Researcher: Which surface of the target, a DUF5659 domain-containing protein, does this minibinder cover?

Target sequence: MMKKLTSFTKLTTGEGVRIAFTFSEVDEMGKLISQNNKGNFILVDDAIKAKIDDIEKFINENFLADQEV

Starting binder: SLEREVVEADREVRRAIREAGDDPRKIREAIEYTISLFENLERQGPVSPESMERLESAARVALAAAGVKMSGPFGRPNIGVLISALEVALEQ

Here is the predicted structure of the unmutated complex.
């Protein structure tokens, strides 16, 4: 049985940063066993926070400026 | 249709948040209501990308009312990750 991350978001609160996420479960043959499983946790690792921020910054600076049609 | 129900849920969320103002108890109730609306939509199946954007926008409004800024979602956004985010706001 394998758990596969499907989506996550960073949540900034007055008390700190949390991650909310969803995942699916698949068997060794790749068959979907369950989906829409949910979790969240308090994110205390500053290096991980920085990686999330760096990805968002990179995308914003290089792809989301007002330069599309 | 499911897309019509998404539009109605979006309106209901924004109305509930507006009516709650800055009353913490009413904001919590509005978030609980938002979760129930989203759970109902999630049970009905996948929504269109346009509908997903509407629900994401509504969730962001509800989260902001609780003092929570949502950065994302990332990956394959779905109603479930929005529900998970709203549940975090109830813990605040």

Modeller: It covers an edge and a face of the target's strands. A binder loop forms backbone hydrogen bonds with target Thr6, Phe8, Lys10 and Thr12, while binder helix 4 lies across target Leu11, Arg18, Phe21 and Thr22. All structures and outcomes here are computed predictions, not laboratory measurements.

Researcher: With that design as the baseline, what does E91Q do?

Modeller: The variant ranks about the same, so the baseline stays. In helix 4, binder Glu91's salt bridge to target Arg18 becomes a hydrogen bond from glutamine, suggesting that the charge is dispensable.

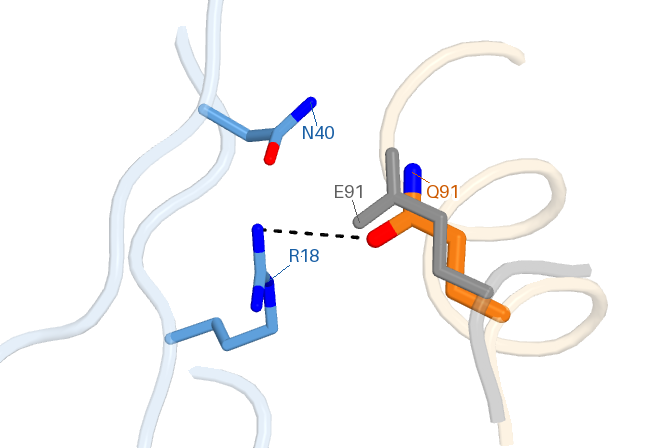
E91Q near target Arg18 and Asn40, with the old side chain gray, the new one orange and target residues blue. Dashes in these pictures mark polar contacts in a single prediction; only those that persist from model to model count as bonds in the text.

Researcher: What about R76L with N78L?

Modeller: Predicted affinity decreases, and both edits are dropped. In the binder loop, Arg76 pairs its backbone with target Thr6, and Asn78 hydrogen-bonds to target Thr22. The variant cannot be placed reliably. Leucine's lack of a polar side chain may matter, but neither edit is isolated.

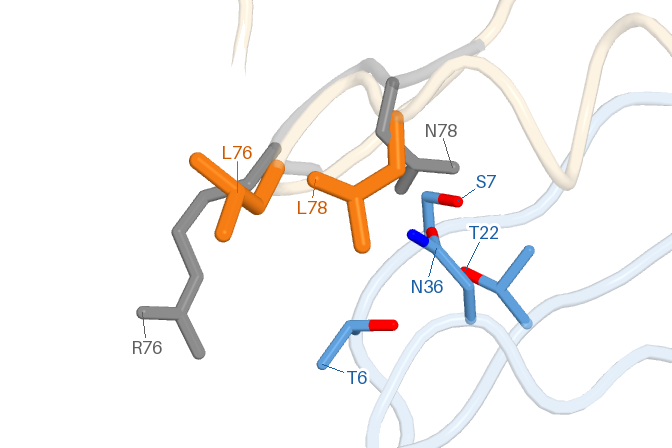
N78L and R76L beside target Thr6, Ser7, Thr22 and Asn36.

Researcher: And S71Y, F74L and Q92L together?

Modeller: They rank worse and are left behind. In the baseline's loops, Ser71 and Phe74 hold the target strand from Ser7 to Lys10, and binder Gln92 hydrogen-bonds to target Thr13. The variant has no dependable bound arrangement, so the responsible edit is unclear.

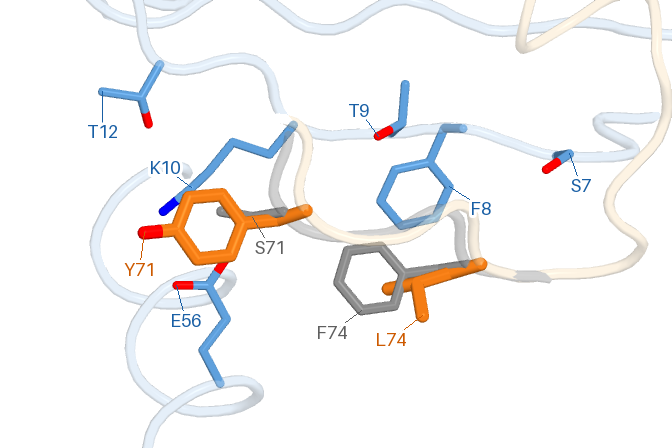
S71Y and F74L along target Ser7, Phe8, Thr9 and Lys10.

Researcher: How do F74W, R76T and V81L fare?

Modeller: This variant ranks better and becomes the baseline. Binder Trp74 keeps the pairing with target Phe8, and its larger ring reaches target Thr9, Lys10 and Ile52. Binder Thr76 preserves the backbone bond to target Thr6. In helix 4, Leu81 trades target Ser7 for Thr9 and Ala20. Broader nonpolar contact plausibly outweighs losses around target Lys38, though the edits share the credit.

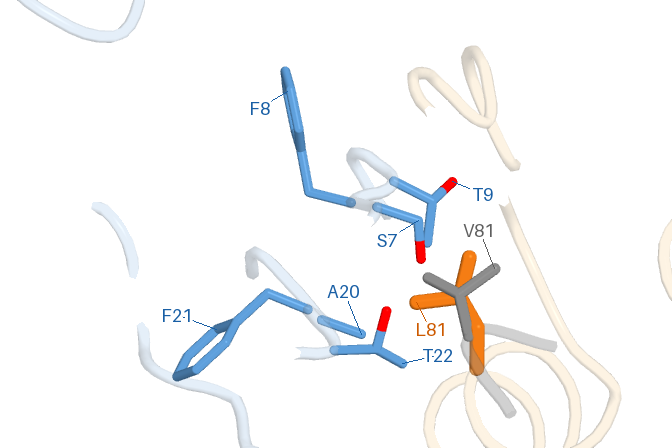
V81L among target Phe8, Thr9, Ala20, Phe21 and Thr22.

Researcher: What happens with K69Q, A85F and Q92Y?

Modeller: Predicted affinity decreases sharply, so none is kept. In the baseline, binder Lys69 pairs with target Thr12, binder Ala85 rests against target Leu11, and binder Gln92 bonds to target Thr13. The variant's placement is uncertain. A ring replacing the small alanine might crowd helix 4 off the surface, but the other edits could contribute.

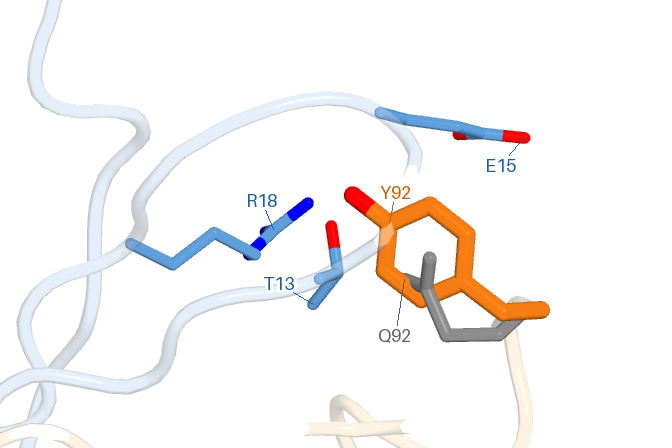
Q92Y, laid onto the earlier design's pose, near target Thr13, Glu15 and Arg18.

Researcher: What does V13T do?

Modeller: The ranking is essentially unchanged, and valine stays. Binder position 13, in helix 1, makes no lasting target contact with either side chain.

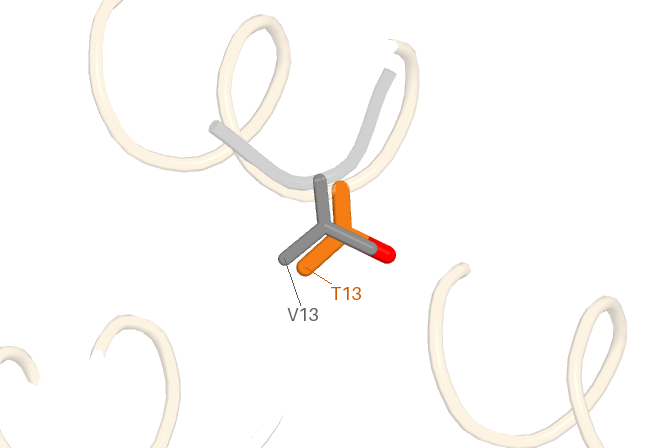
V13T, with no target residue close enough to draw.

Researcher: And W74T?

Modeller: It ranks worse, so tryptophan remains. Binder Thr74 still pairs with and touches target Phe8, but no longer reaches target Thr9, Lys10 or Ile52. Since the backbone bond survives, the large side chain appears to make its own contribution.

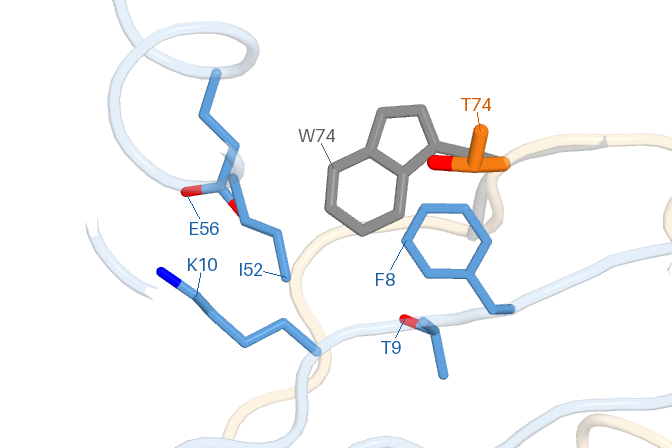
W74T beside target Phe8, Thr9, Lys10 and Ile52.

Researcher: How about P73V?

Modeller: Predicted affinity increases, and the edit joins the baseline. Both loop residues only graze the target near Phe8 and Thr9, but their neighbours adjust. Binder Ser71 and Gly72 gain hydrogen bonds to target Lys10 and Thr9, respectively, and binder Trp74 exchanges target Thr9 and Lys10 for Ile55. Removing proline's constraint may let the loop settle along the strand.

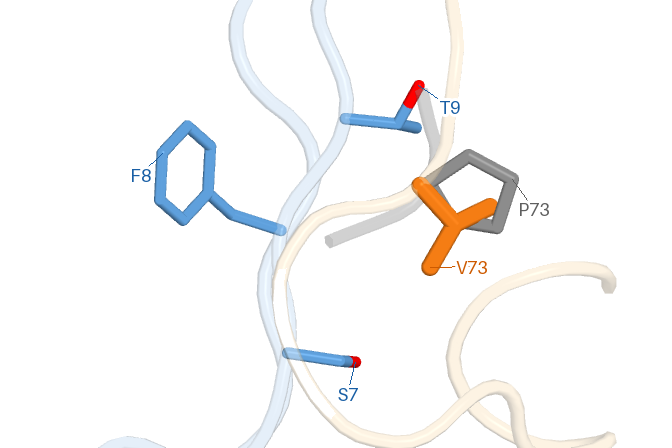
P73V next to target Ser7, Phe8 and Thr9.

Researcher: What comes of E42H with L81F?

Modeller: The pair ranks far worse and is discarded. In helix 2, binder His42 leans on target Asn36, which glutamate only brushes. Binder Phe81 loses leucine's contacts with target Ala20 and Phe21, and binder Asn78 lets go of target Ser7 and Thr22. The rigid ring may fit poorly, although histidine's part cannot be separated.

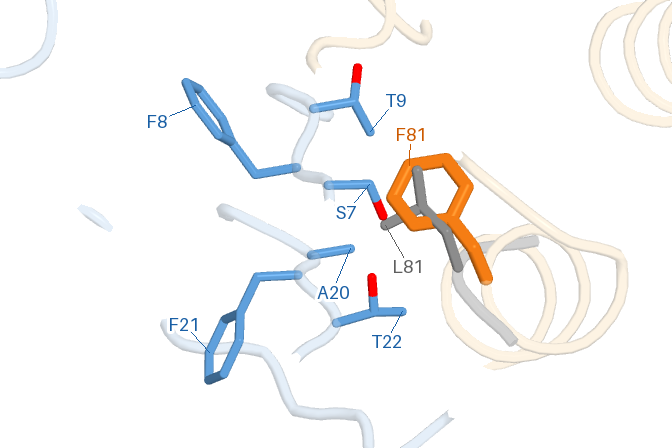
L81F among target Phe8, Thr9, Ala20, Phe21 and Thr22.

Researcher: And A85L alone?

Modeller: There is a large decrease in predicted affinity, so alanine stays. Binder Ala85 faces target Leu11 from helix 4, and with leucine no convincing complex emerges. The gap probably accommodates only a small side chain.

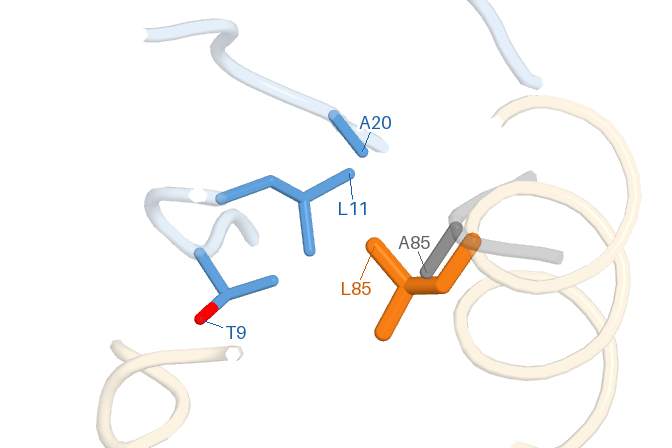
A85L facing target Thr9, Leu11 and Ala20.

Researcher: What about I79P with S84T?

Modeller: Together they rank better, and both are carried forward. Both lie in helix 4, where position 79 has no persistent target contact before or after. Binder Thr84 stays against target Lys38, adds target Ala20, and hydrogen-bonds to target Asn40 instead of the Gly39 backbone. Binder Glu42 also regains its salt bridge to target Lys38. Threonine's extra methyl may fill space while proline steadies the helix's start, but neither effect is isolated.

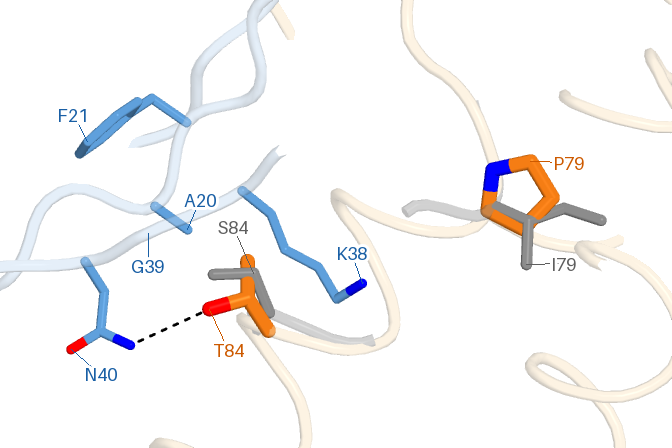
S84T and I79P with target Ala20, Lys38, Gly39 and Asn40.

Researcher: How does L81H fare?

Modeller: It ranks far worse, leaving the baseline intact. Binder Leu81 nestles among target Phe8, Thr9, Ala20, Phe21 and Thr22, whereas the histidine variant finds no reliable position. A polar ring probably suits this partly nonpolar patch poorly.

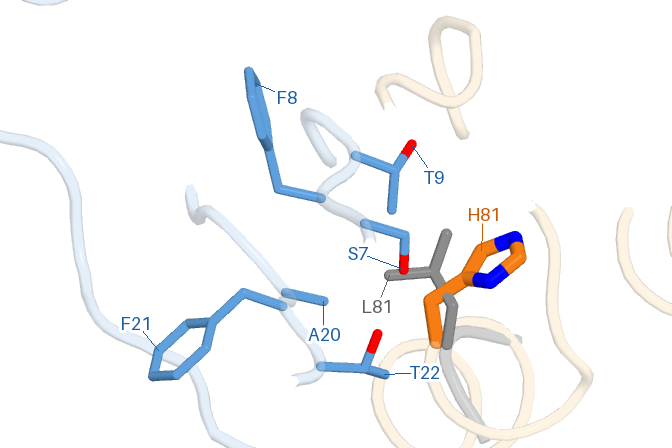
L81H among target Phe8, Thr9, Ala20, Phe21 and Thr22.

Researcher: And W74F?

Modeller: Predicted affinity holds about level, and tryptophan is retained. Binder Phe74 keeps the backbone pairing and touches the same target Phe8, Ile52, Ile55 and Glu56. It lacks tryptophan's hydrogen bond to that glutamate, suggesting that aromatic bulk matters more than the bond.

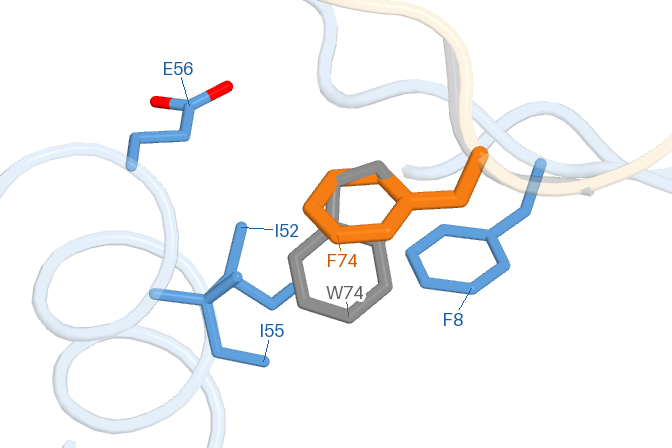
W74F against target Phe8, Ile52, Ile55 and Glu56.

Researcher: What does V88I do?

Modeller: The variant ranks much the same and is not adopted. Either helix 4 residue touches target Leu11, Arg18 and Asn40. The extra carbon finds no new partner, while binder Ile83 and Thr84 lose touch with target Lys38.

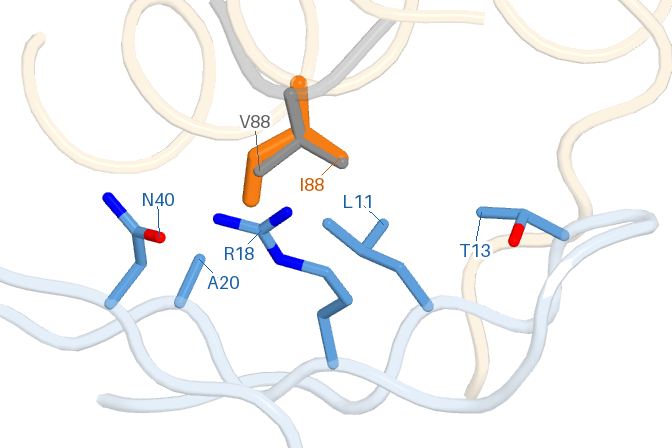
V88I near target Leu11, Arg18 and Asn40.

Researcher: What about K69Q by itself?

Modeller: The ranking hardly moves, so lysine stays. This binder loop position pairs with target Thr12 through its backbone, which glutamine also does. That points toward A85F or Q92Y in the earlier triple variant, although the baseline now differs.

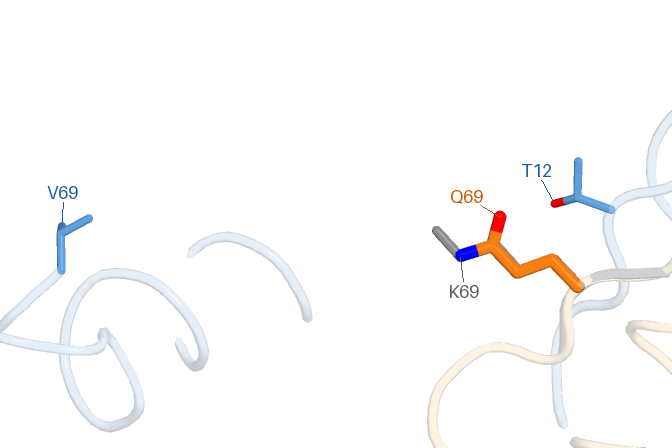
Binder edit K69Q near the target's Thr12 and Val69.

Researcher: And V13T combined with E91D?

Modeller: Predicted affinity increases, making this the baseline. Binder Thr13 still has no stable target contact, and the shorter Asp91 gives up the salt bridge, only skimming target Arg18. Binder Asn78 gains a hydrogen bond to the backbone of target Gln35. These contacts do not readily explain the gain. V13T alone is neutral on an earlier baseline, which hints at E91D or the combination.

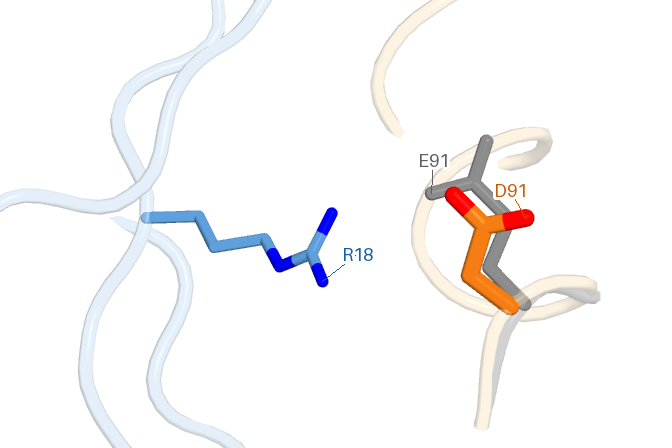
E91D beside target Arg18.

Researcher: How do S71P and W74L fare?

Modeller: They rank far worse and are set aside. Binder Pro71 still touches target Lys10 but loses serine's hydrogen bonds to target Thr9 and Lys10. Binder Leu74 keeps target Phe8 but loses Ile52, Ile55 and Glu56. Proline has no backbone hydrogen to donate and leucine has less reach, so either could be responsible.

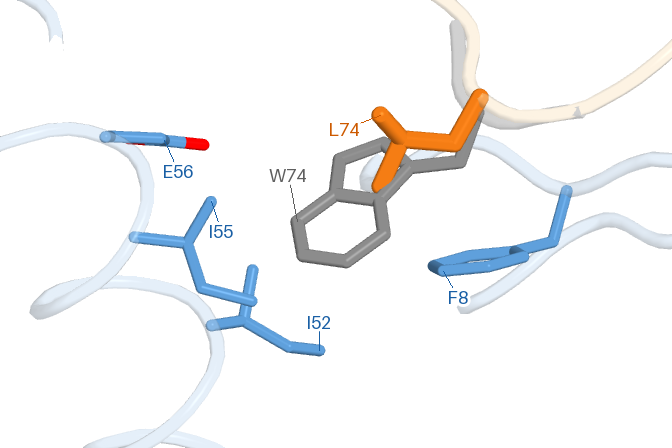
W74L near target Phe8, Ile52, Ile55 and Glu56.

Researcher: What happens with G67L?

Modeller: Predicted affinity decreases steeply, and glycine stays. Binder Gly67 sits in a loop that just brushes target Thr12, Thr13 and Gly14, and the variant has no trustworthy placement. Glycine may permit a tight approach or a backbone turn that leucine cannot.

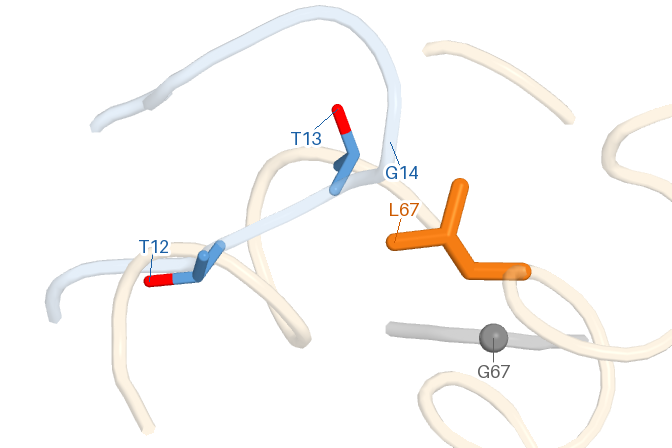
G67L, laid onto the earlier design's pose, beside target Thr12, Thr13 and Gly14.

Researcher: Which design is best overall?

Modeller: The one carrying V13T, P73V, F74W, R76T, I79P, V81L, S84T and E91D. It ranks far better than the start, and its interface is predicted with confidence.

Final binder: SLEREVVEADRETRRAIREAGDDPRKIREAIEYTISLFENLERQGPVSPESMERLESAARVALAAAGVKMSGVWGTPNPGLLITALEVALDQ

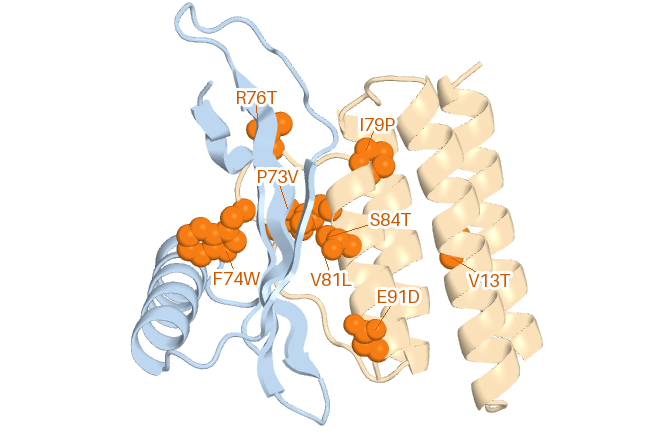
The final complex, with the target pale blue, the binder pale orange and side chains that differ from the start as orange spheres.

Researcher: So what does this target want from a binder?

Modeller: The predictions favor a loop whose backbone, at binder positions 69, 71, 74 and 76, pairs with the target strand from Thr6 to Thr12. That loop does best with glycine at 67, valine rather than proline at 73, and an aromatic side chain at 74 reaching target Phe8, Ile52 and Ile55.

On binder helix 4, they favor leucine at 81, a small alanine at 85 against target Leu11, and valine or isoleucine at 88. Binder Thr84, accompanied by Pro79, is favored near target Ala20 and Asn40, while a salt bridge to target Arg18 appears unnecessary.

They argue against bulk at binder positions 67 and 85, threonine at 74 and histidine at 81. Proline at 71 and phenylalanine at 81 also look best avoided, though that evidence comes only from combined edits.